Q: What part of the target does this binder cover?

A: A largely helical face of a bacterial DUF2007 domain-containing protein, together with a bit of strand and the neighbouring loops. The design is a minibinder of 78 residues. All the structures and binding effects here, however believable, are computed and not measured.

Q: Here is the target sequence: MSQWTVLMRGRPSEIAAVQSWLNANEIPTITRTAEVHGNIVELLVPADKVARAKELLAAISHSQYAHDDEVKGEWDE

And here is the starting binder: SLEALEREAERIIRLAKENGLSPSARLSVEALQFAVKRLRRSMESGGGDPEEIRAEFRRLQTILAELQEIIQEEMESQ

Predicted structure:
């Protein structure tokens, strides 16, 4: 079994959404509790899949900026 | 219905952006939308097991409902 690396942290539902996307792209994931009082969960992926997982997350960010409505917030439109 | 799920995901993305919600909330609703689009492509290609597709649909519905609660809470705390 390859090493598991923490990819990101977030609230349980936020992590579940990202986990569903990664699993749909054949990246295995596991979760573990990071902060009980803060309700923070860590999303872990195999070390040899981290680069691919980061590519998928970056694709979400680029698609989000490209499809964002012309609202001038904290991201470029 | 898959199209209703897609519409609701799009709606919460707009709410998250319009109300300046956290970057993690916005990332997660976008990830949900991408997972829903992937599910639709699987259904339209005909390559998937219907029971697995139905289970994934229900899972995504649950995640959407939970993200709606997060977004609502952030809006109310502003």
């Amino acid at each position: 079994m390859s090493q598991w690396t923490v990819l990101m942290r977030g609230r349980p539902s936020e992590i579940a959404a990202v986990q569903s996307w990664l699993n749909a792209n054949e990246i295995p994931t596991i979760t573990r509790t990071a902060e009980v009082h803060g309700n923070i969960v860590e999303l872990l992926v195999p070390a040899d899949k981290v680069a691919r997982a980061k590519e998928l997350l970056a694709a979400i960010s680029h698609s989000q900026y490209a499809h964002d409505d012309e609202v001038k917030g904290e991201w470029d439109e | 219905s898959l199209e209703a799920l897609e519409r609701e995901a799009e709606r919460i993305i707009r709410l998250a952006k319009e109300n300046g919600l956290s970057p993690s909330a916005r990332l997660s609703v976008e990830a949900l939308q991408f997972a829903v689009k992937r599910l639709r492509r699987s259904m339209e290609s005909g390559g998937g097991d219907p029971e697995e597709i139905r289970a994934e649909f229900r899972r995504l519905q649950t995640i959407l409902a939970e993200l709606q609660e997060i977004i609502q809470e952030e809006m109310e705390s502003q």

How do they meet?

A: Mainly through the binder's second and third helices. The second runs past the target's M8, E14, V18, S20, W21 and I60, and its R38 hydrogen-bonds to the target's N25 and the backbone of the target's A24. The third covers the target's R11, S13, E14, A16 and A17, with binder E74 forming a salt bridge to R11. From the first helix, binder K17 reaches the target's Q64 and D68.

Q: Each round makes an edit to the binder and compares it with the reference, meaning the best design so far. How does I63L fare?

A: It is predicted to fare worse, so the starting design remains the reference. Binder I63, in the third helix, rests against the target's A16 and A17. With leucine, the complex cannot be placed reliably, so there are no new contacts to read. The two side chains are equally large but branch at different points, which suggests that shape matters against these small alanines.

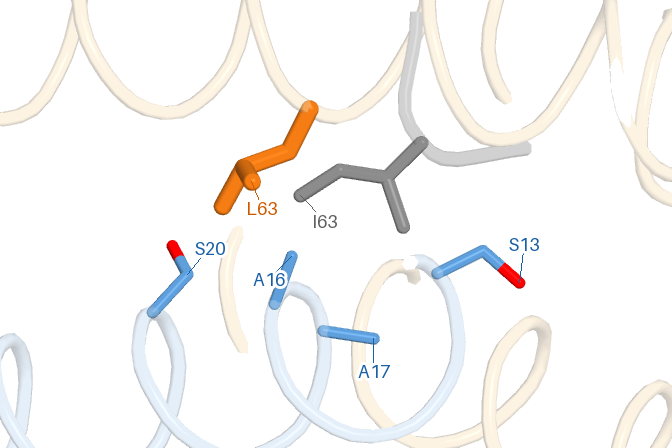
I63L beside target S13, A16, A17 and S20, with the old side chain in gray, the new one in orange and the target's residues in blue. Throughout, dashed lines are the polar contacts of just the one model drawn; some don't hold up in repeat predictions, and the text doesn't count them.

Q: I'm tempted to drop I70L from the panel. Would I miss a better binder?

A: Yes, keep it; it is predicted to bind better and becomes the reference. Further along the third helix, isoleucine touches the target's R11, while leucine reaches both R11 and E14. Binder E74 also settles against R11, although binder E66 loses its hydrogen bond to target S13 and binder L67 slips off E14. Charged residues have carbon-rich stems, and leucine may fit those of R11 and E14 more comfortably.

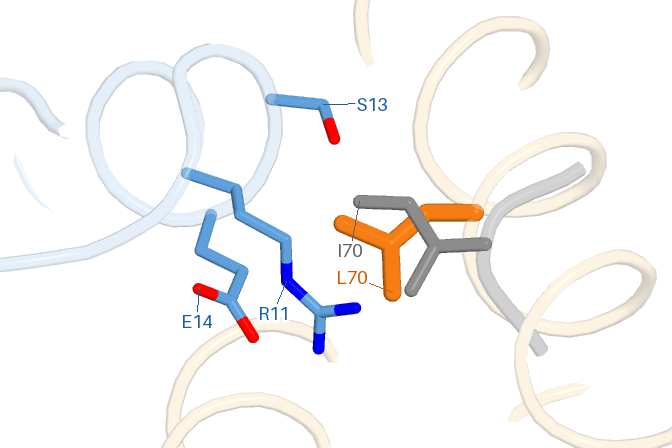
I70L with target residues R11, S13 and E14.

Q: In which direction does S28A push binding?

A: Upward, in the prediction, and it joins I70L in the reference. Serine and alanine at this second-helix position both lie against the target's E14, so the contacts alone don't explain the gain. Alanine favors a helix more than serine does, and it may also spare the cost of burying a hydroxyl.

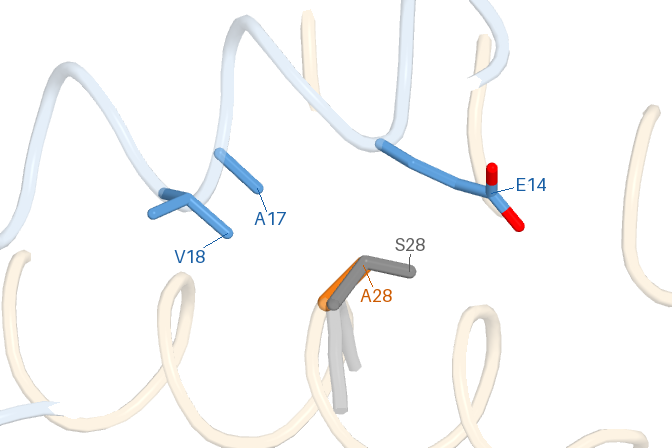
S28A with target residues E14, A17 and V18.

Q: Is L70Y a neutral change as far as binding goes?

A: No, it is predicted to be highly detrimental, and leucine stays. Binder L70 fits against the target's R11 and E14, whereas the tyrosine variant yields no trustworthy arrangement. A large, rigid ring probably needs more room than this spot offers.

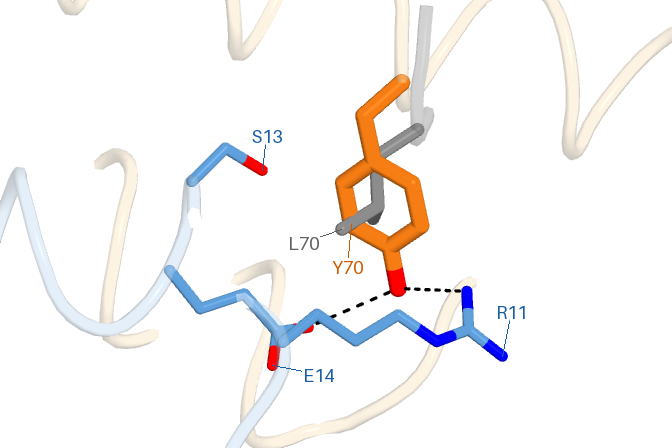
L70Y with target residues R11, S13 and E14.

Q: How does L67H compare with the reference?

A: It is expected to fare much worse and is set aside. Binder L67, a helical turn before position 70, lies over the target's S13 and, marginally, E14. With histidine, the binder's placement becomes uncertain. A flat, polar ring is plausibly a poor substitute for a branched hydrocarbon here.

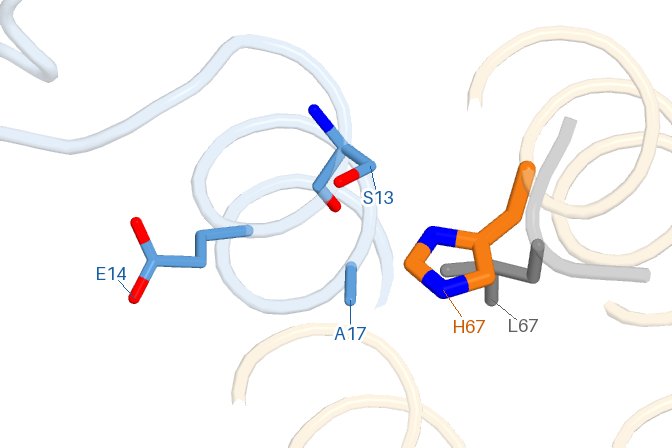
L67H with target residues S13, E14 and A17.

Q: Would leaving out L70D cost me a better binder?

A: No, its predicted binding is about the same, so the reference keeps leucine. Aspartate gives up the contact with target E14 but stays against R11, forms a backbone hydrogen bond with that residue, and hydrogen-bonds to target S13. Those polar interactions seem to make up for the lost packing. The position apparently need not be hydrophobic, and aspartate has an outline much like leucine's.

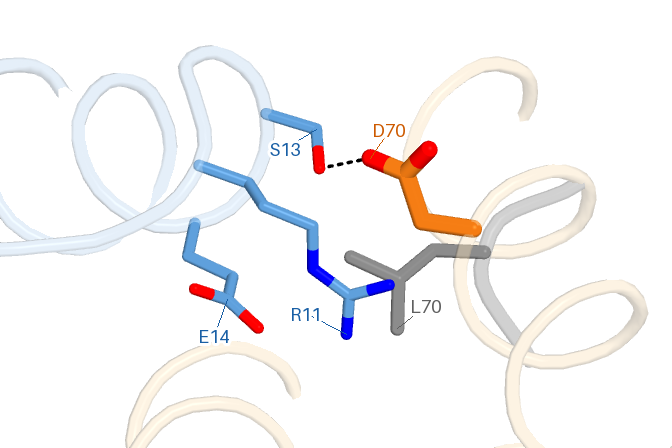
L70D with target residues R11, S13 and E14.

Q: Which way does S24Y move binding?

A: Sharply downward, by the prediction, so serine stays. Binder S24, early in the second helix, hydrogen-bonds to the target's E14. Tyrosine leaves no dependable picture of the complex. It also has a hydroxyl, but at the far end of a bulky ring, and crowding is the likely problem.

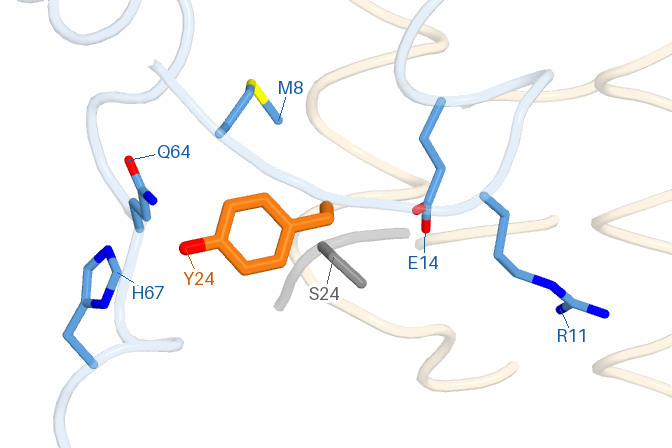
S24Y with target residues M8, R11, E14, Q64 and H67.

Q: Does L70R leave binding unchanged?

A: No, it is predicted to do severe harm and is not carried forward. Leucine's contacts with target R11 and E14 give way to a complex that cannot be modelled with confidence. Arginine could in principle pair with E14, but it also brings a long, positive side chain next to R11. Taken with tyrosine and aspartate, this suggests a size limit, perhaps compounded by charge repulsion.

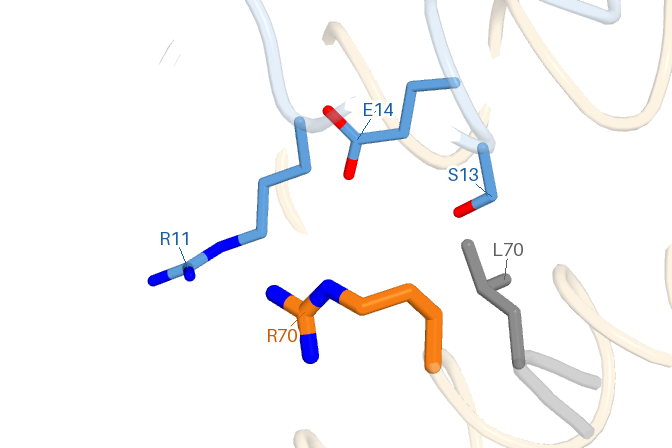
L70R with target residues R11, S13 and E14.

Q: Briefly, how does F34A fare?

A: Better, according to the prediction, and the reference now carries I70L+S28A+F34A. In the second helix, phenylalanine contacts the target's W21 and I60. Alanine keeps only W21, and binder E30 also loses touch with I60. Losing contacts doesn't explain an improvement. One possibility is that the ring crowds the large tryptophan, and a methyl group lets the helix sit more easily.

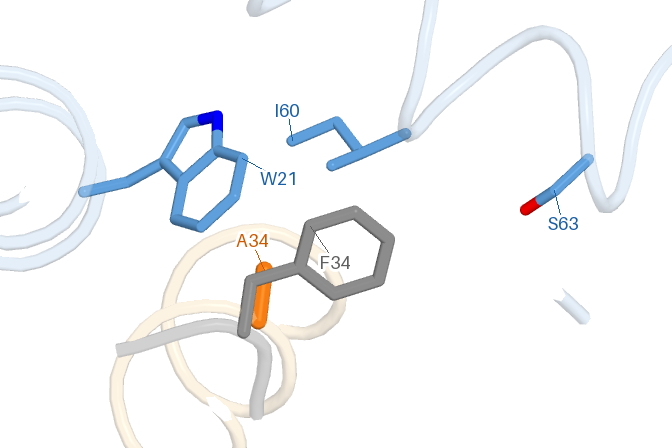
F34A with target residues W21, I60 and S63.

Q: If I skip E30A, do I pass over a better binder?

A: No, it is expected to bind about as well, and glutamate stays. Binder E30, also in the second helix, leans on the target's Q64. Alanine touches both Q64 and I60, while binder A35 loses its contact with target S20. The acidic group appears to contribute little here.

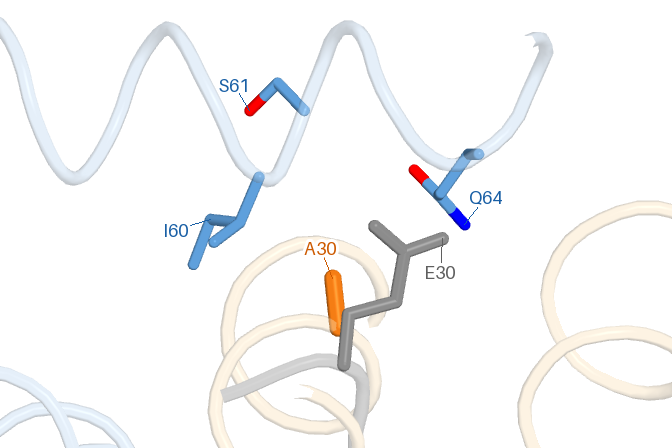
E30A with target residues I60, S61 and Q64.

Q: Where does A28E take binding?

A: Steeply downward in the prediction, so alanine remains. Binder A28 sits directly against the target's E14, and the glutamate variant finds no convincing way to dock. It would put a longer, negative side chain beside another negative one, so both crowding and repulsion are plausible. Of the residues tried here, the smallest and least polar does best.

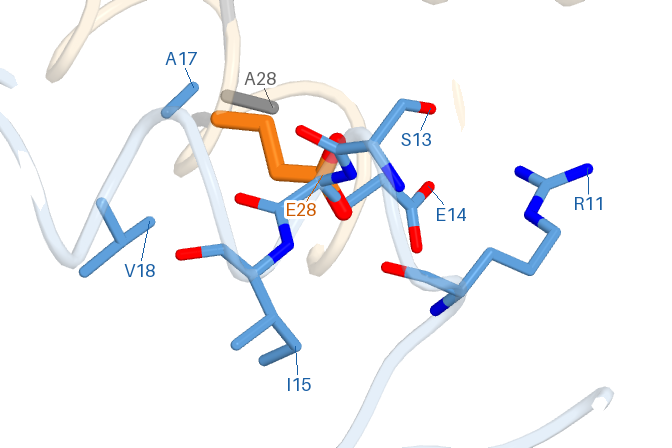
A28E, with the variant laid onto the earlier design's pose, beside target R11, S13, E14, I15, A17 and V18.

Q: Is A25L neutral for binding?

A: No, it is predicted to be beneficial, and it enters the reference. This second-helix position makes a backbone hydrogen bond with the target's E14 both before and after the edit. The differences appear in the third helix, where binder E66 now touches target S13 and binder L67 firms up its contact with E14. Leucine makes no new target contact itself, so it may help indirectly, by adjusting how the binder's helices sit together.

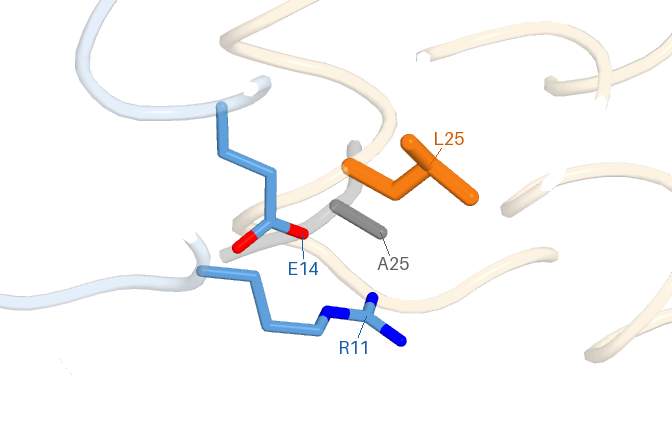
A25L with target residues R11 and E14.

Q: How does S24T measure up?

A: It is predicted to fare about equally, and the reference keeps serine. Threonine rests against the target's E14 without serine's hydrogen bond. That bond therefore seems replaceable, and, given the result with tyrosine, staying small probably matters more.

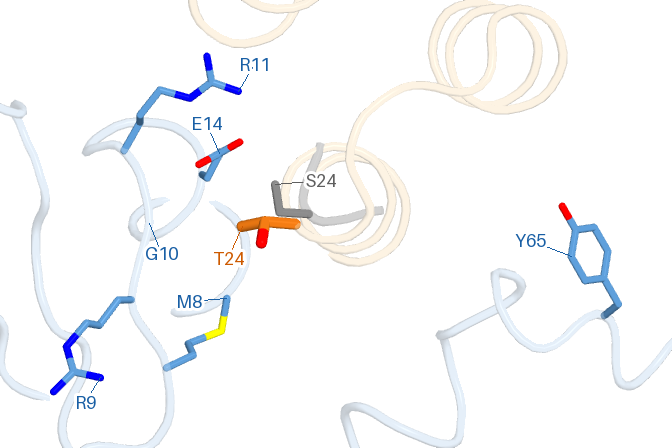
S24T with target residues M8, R9, G10, R11, E14 and Y65.

Q: I'm inclined to cut L67M. Would I be giving up a better binder?

A: No, drop it; predicted binding declines. Leucine covers the target's S13 and E14, while methionine holds only S13, and binder A31 loses its contact with target A17. Methionine costs less than histidine did, which suggests that a nonpolar side chain helps and that leucine's branched shape fits best of these.

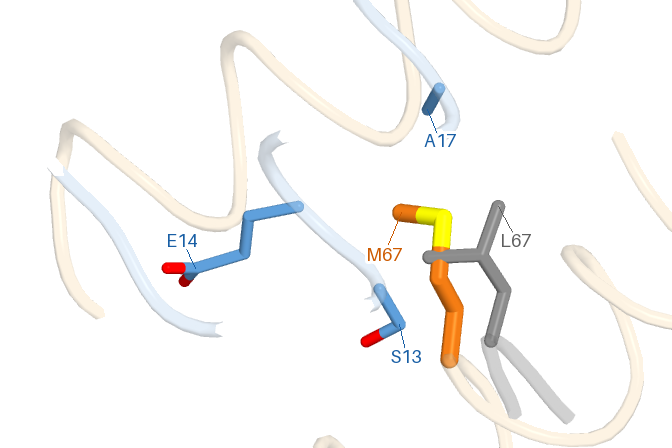
L67M with target residues S13, E14 and A17.

Q: In which direction does A31E shift binding?

A: Far downward, as computed, so it is discarded. Binder A31, in the middle of the second helix, nestles against the target's A17 and V18. No reliable complex emerges with glutamate. It would probably force extra bulk and an unpaired charge into a close hydrophobic contact.

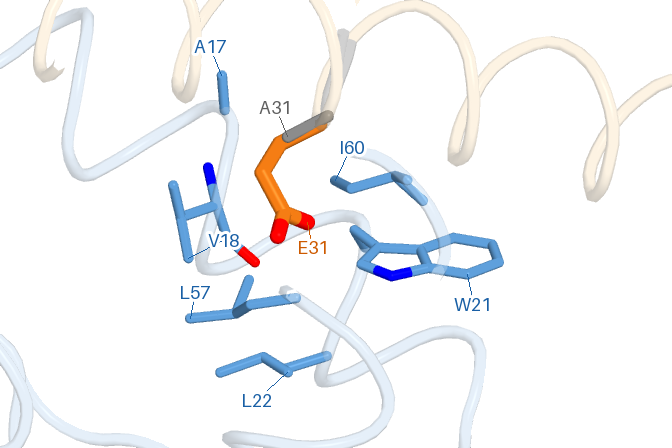
A31E, with the variant laid onto the earlier design's pose, beside target A17, V18, W21, L22, L57 and I60.

Q: Would you call D49S a neutral change?

A: Yes, it is predicted to be neutral, and the reference is unchanged. Position 49 lies in a binder loop, where neither aspartate nor serine keeps any lasting contact with the target. That probably explains why removing the charge makes so little difference.

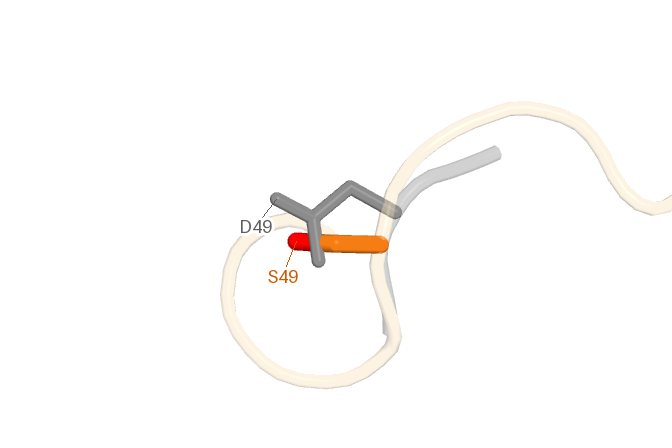
D49S, with the old binder laid onto the new pose and no target residue near enough to be drawn.

Q: Which design comes out best overall?

A: The one carrying I70L+S28A+F34A+A25L. It is predicted to bind far better than the start, and its interface is modelled with confidence.

Its sequence is: SLEALEREAERIIRLAKENGLSPSLRLAVEALQAAVKRLRRSMESGGGDPEEIRAEFRRLQTILAELQELIQEEMESQ

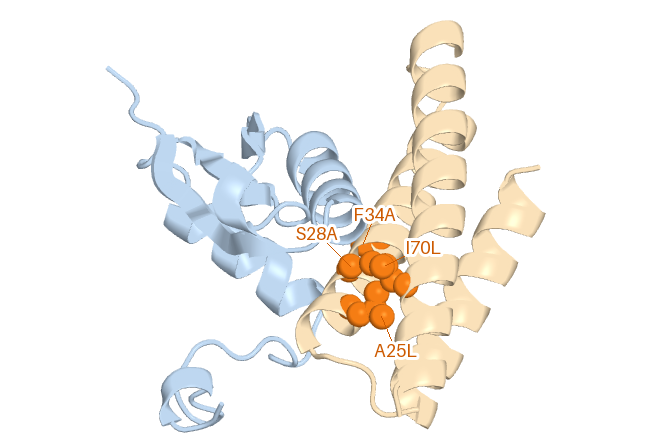
The whole final complex, with the target in pale blue, the binder in pale orange and the side chains that differ from the start as orange spheres.

Q: So what does this target want from a binder?

A: The predictions favor a second helix that presents small side chains: serine or threonine at binder position 24 and alanine at 28 beside target E14, alanine at 31 against target A17 and V18, and alanine at 34 against target W21. Leucine is preferred to alanine at 25, apparently for indirect reasons, while 30 accepts glutamate or alanine. Binder L27, against target M8, V18 and I60, and binder R38, bonding to target A24 and N25, also belong to the modelled interface, as does the salt bridge from binder E74 to target R11, though no round tests them.

On the third helix, the predictions favor medium-sized, branched side chains: isoleucine at 63 over target A16 and A17, leucine at 67 over target S13 and E14, and leucine at 70 against target R11 and E14, with hydrogen-bonding aspartate a comparable alternative at 70. They argue against aromatic rings at binder positions 24, 34, 67 and 70, glutamate at 28 or 31, and arginine at 70. Even mild swaps, such as leucine at 63 or methionine at 67, are expected to weaken binding, so each side chain needs the shape of its own patch of the target.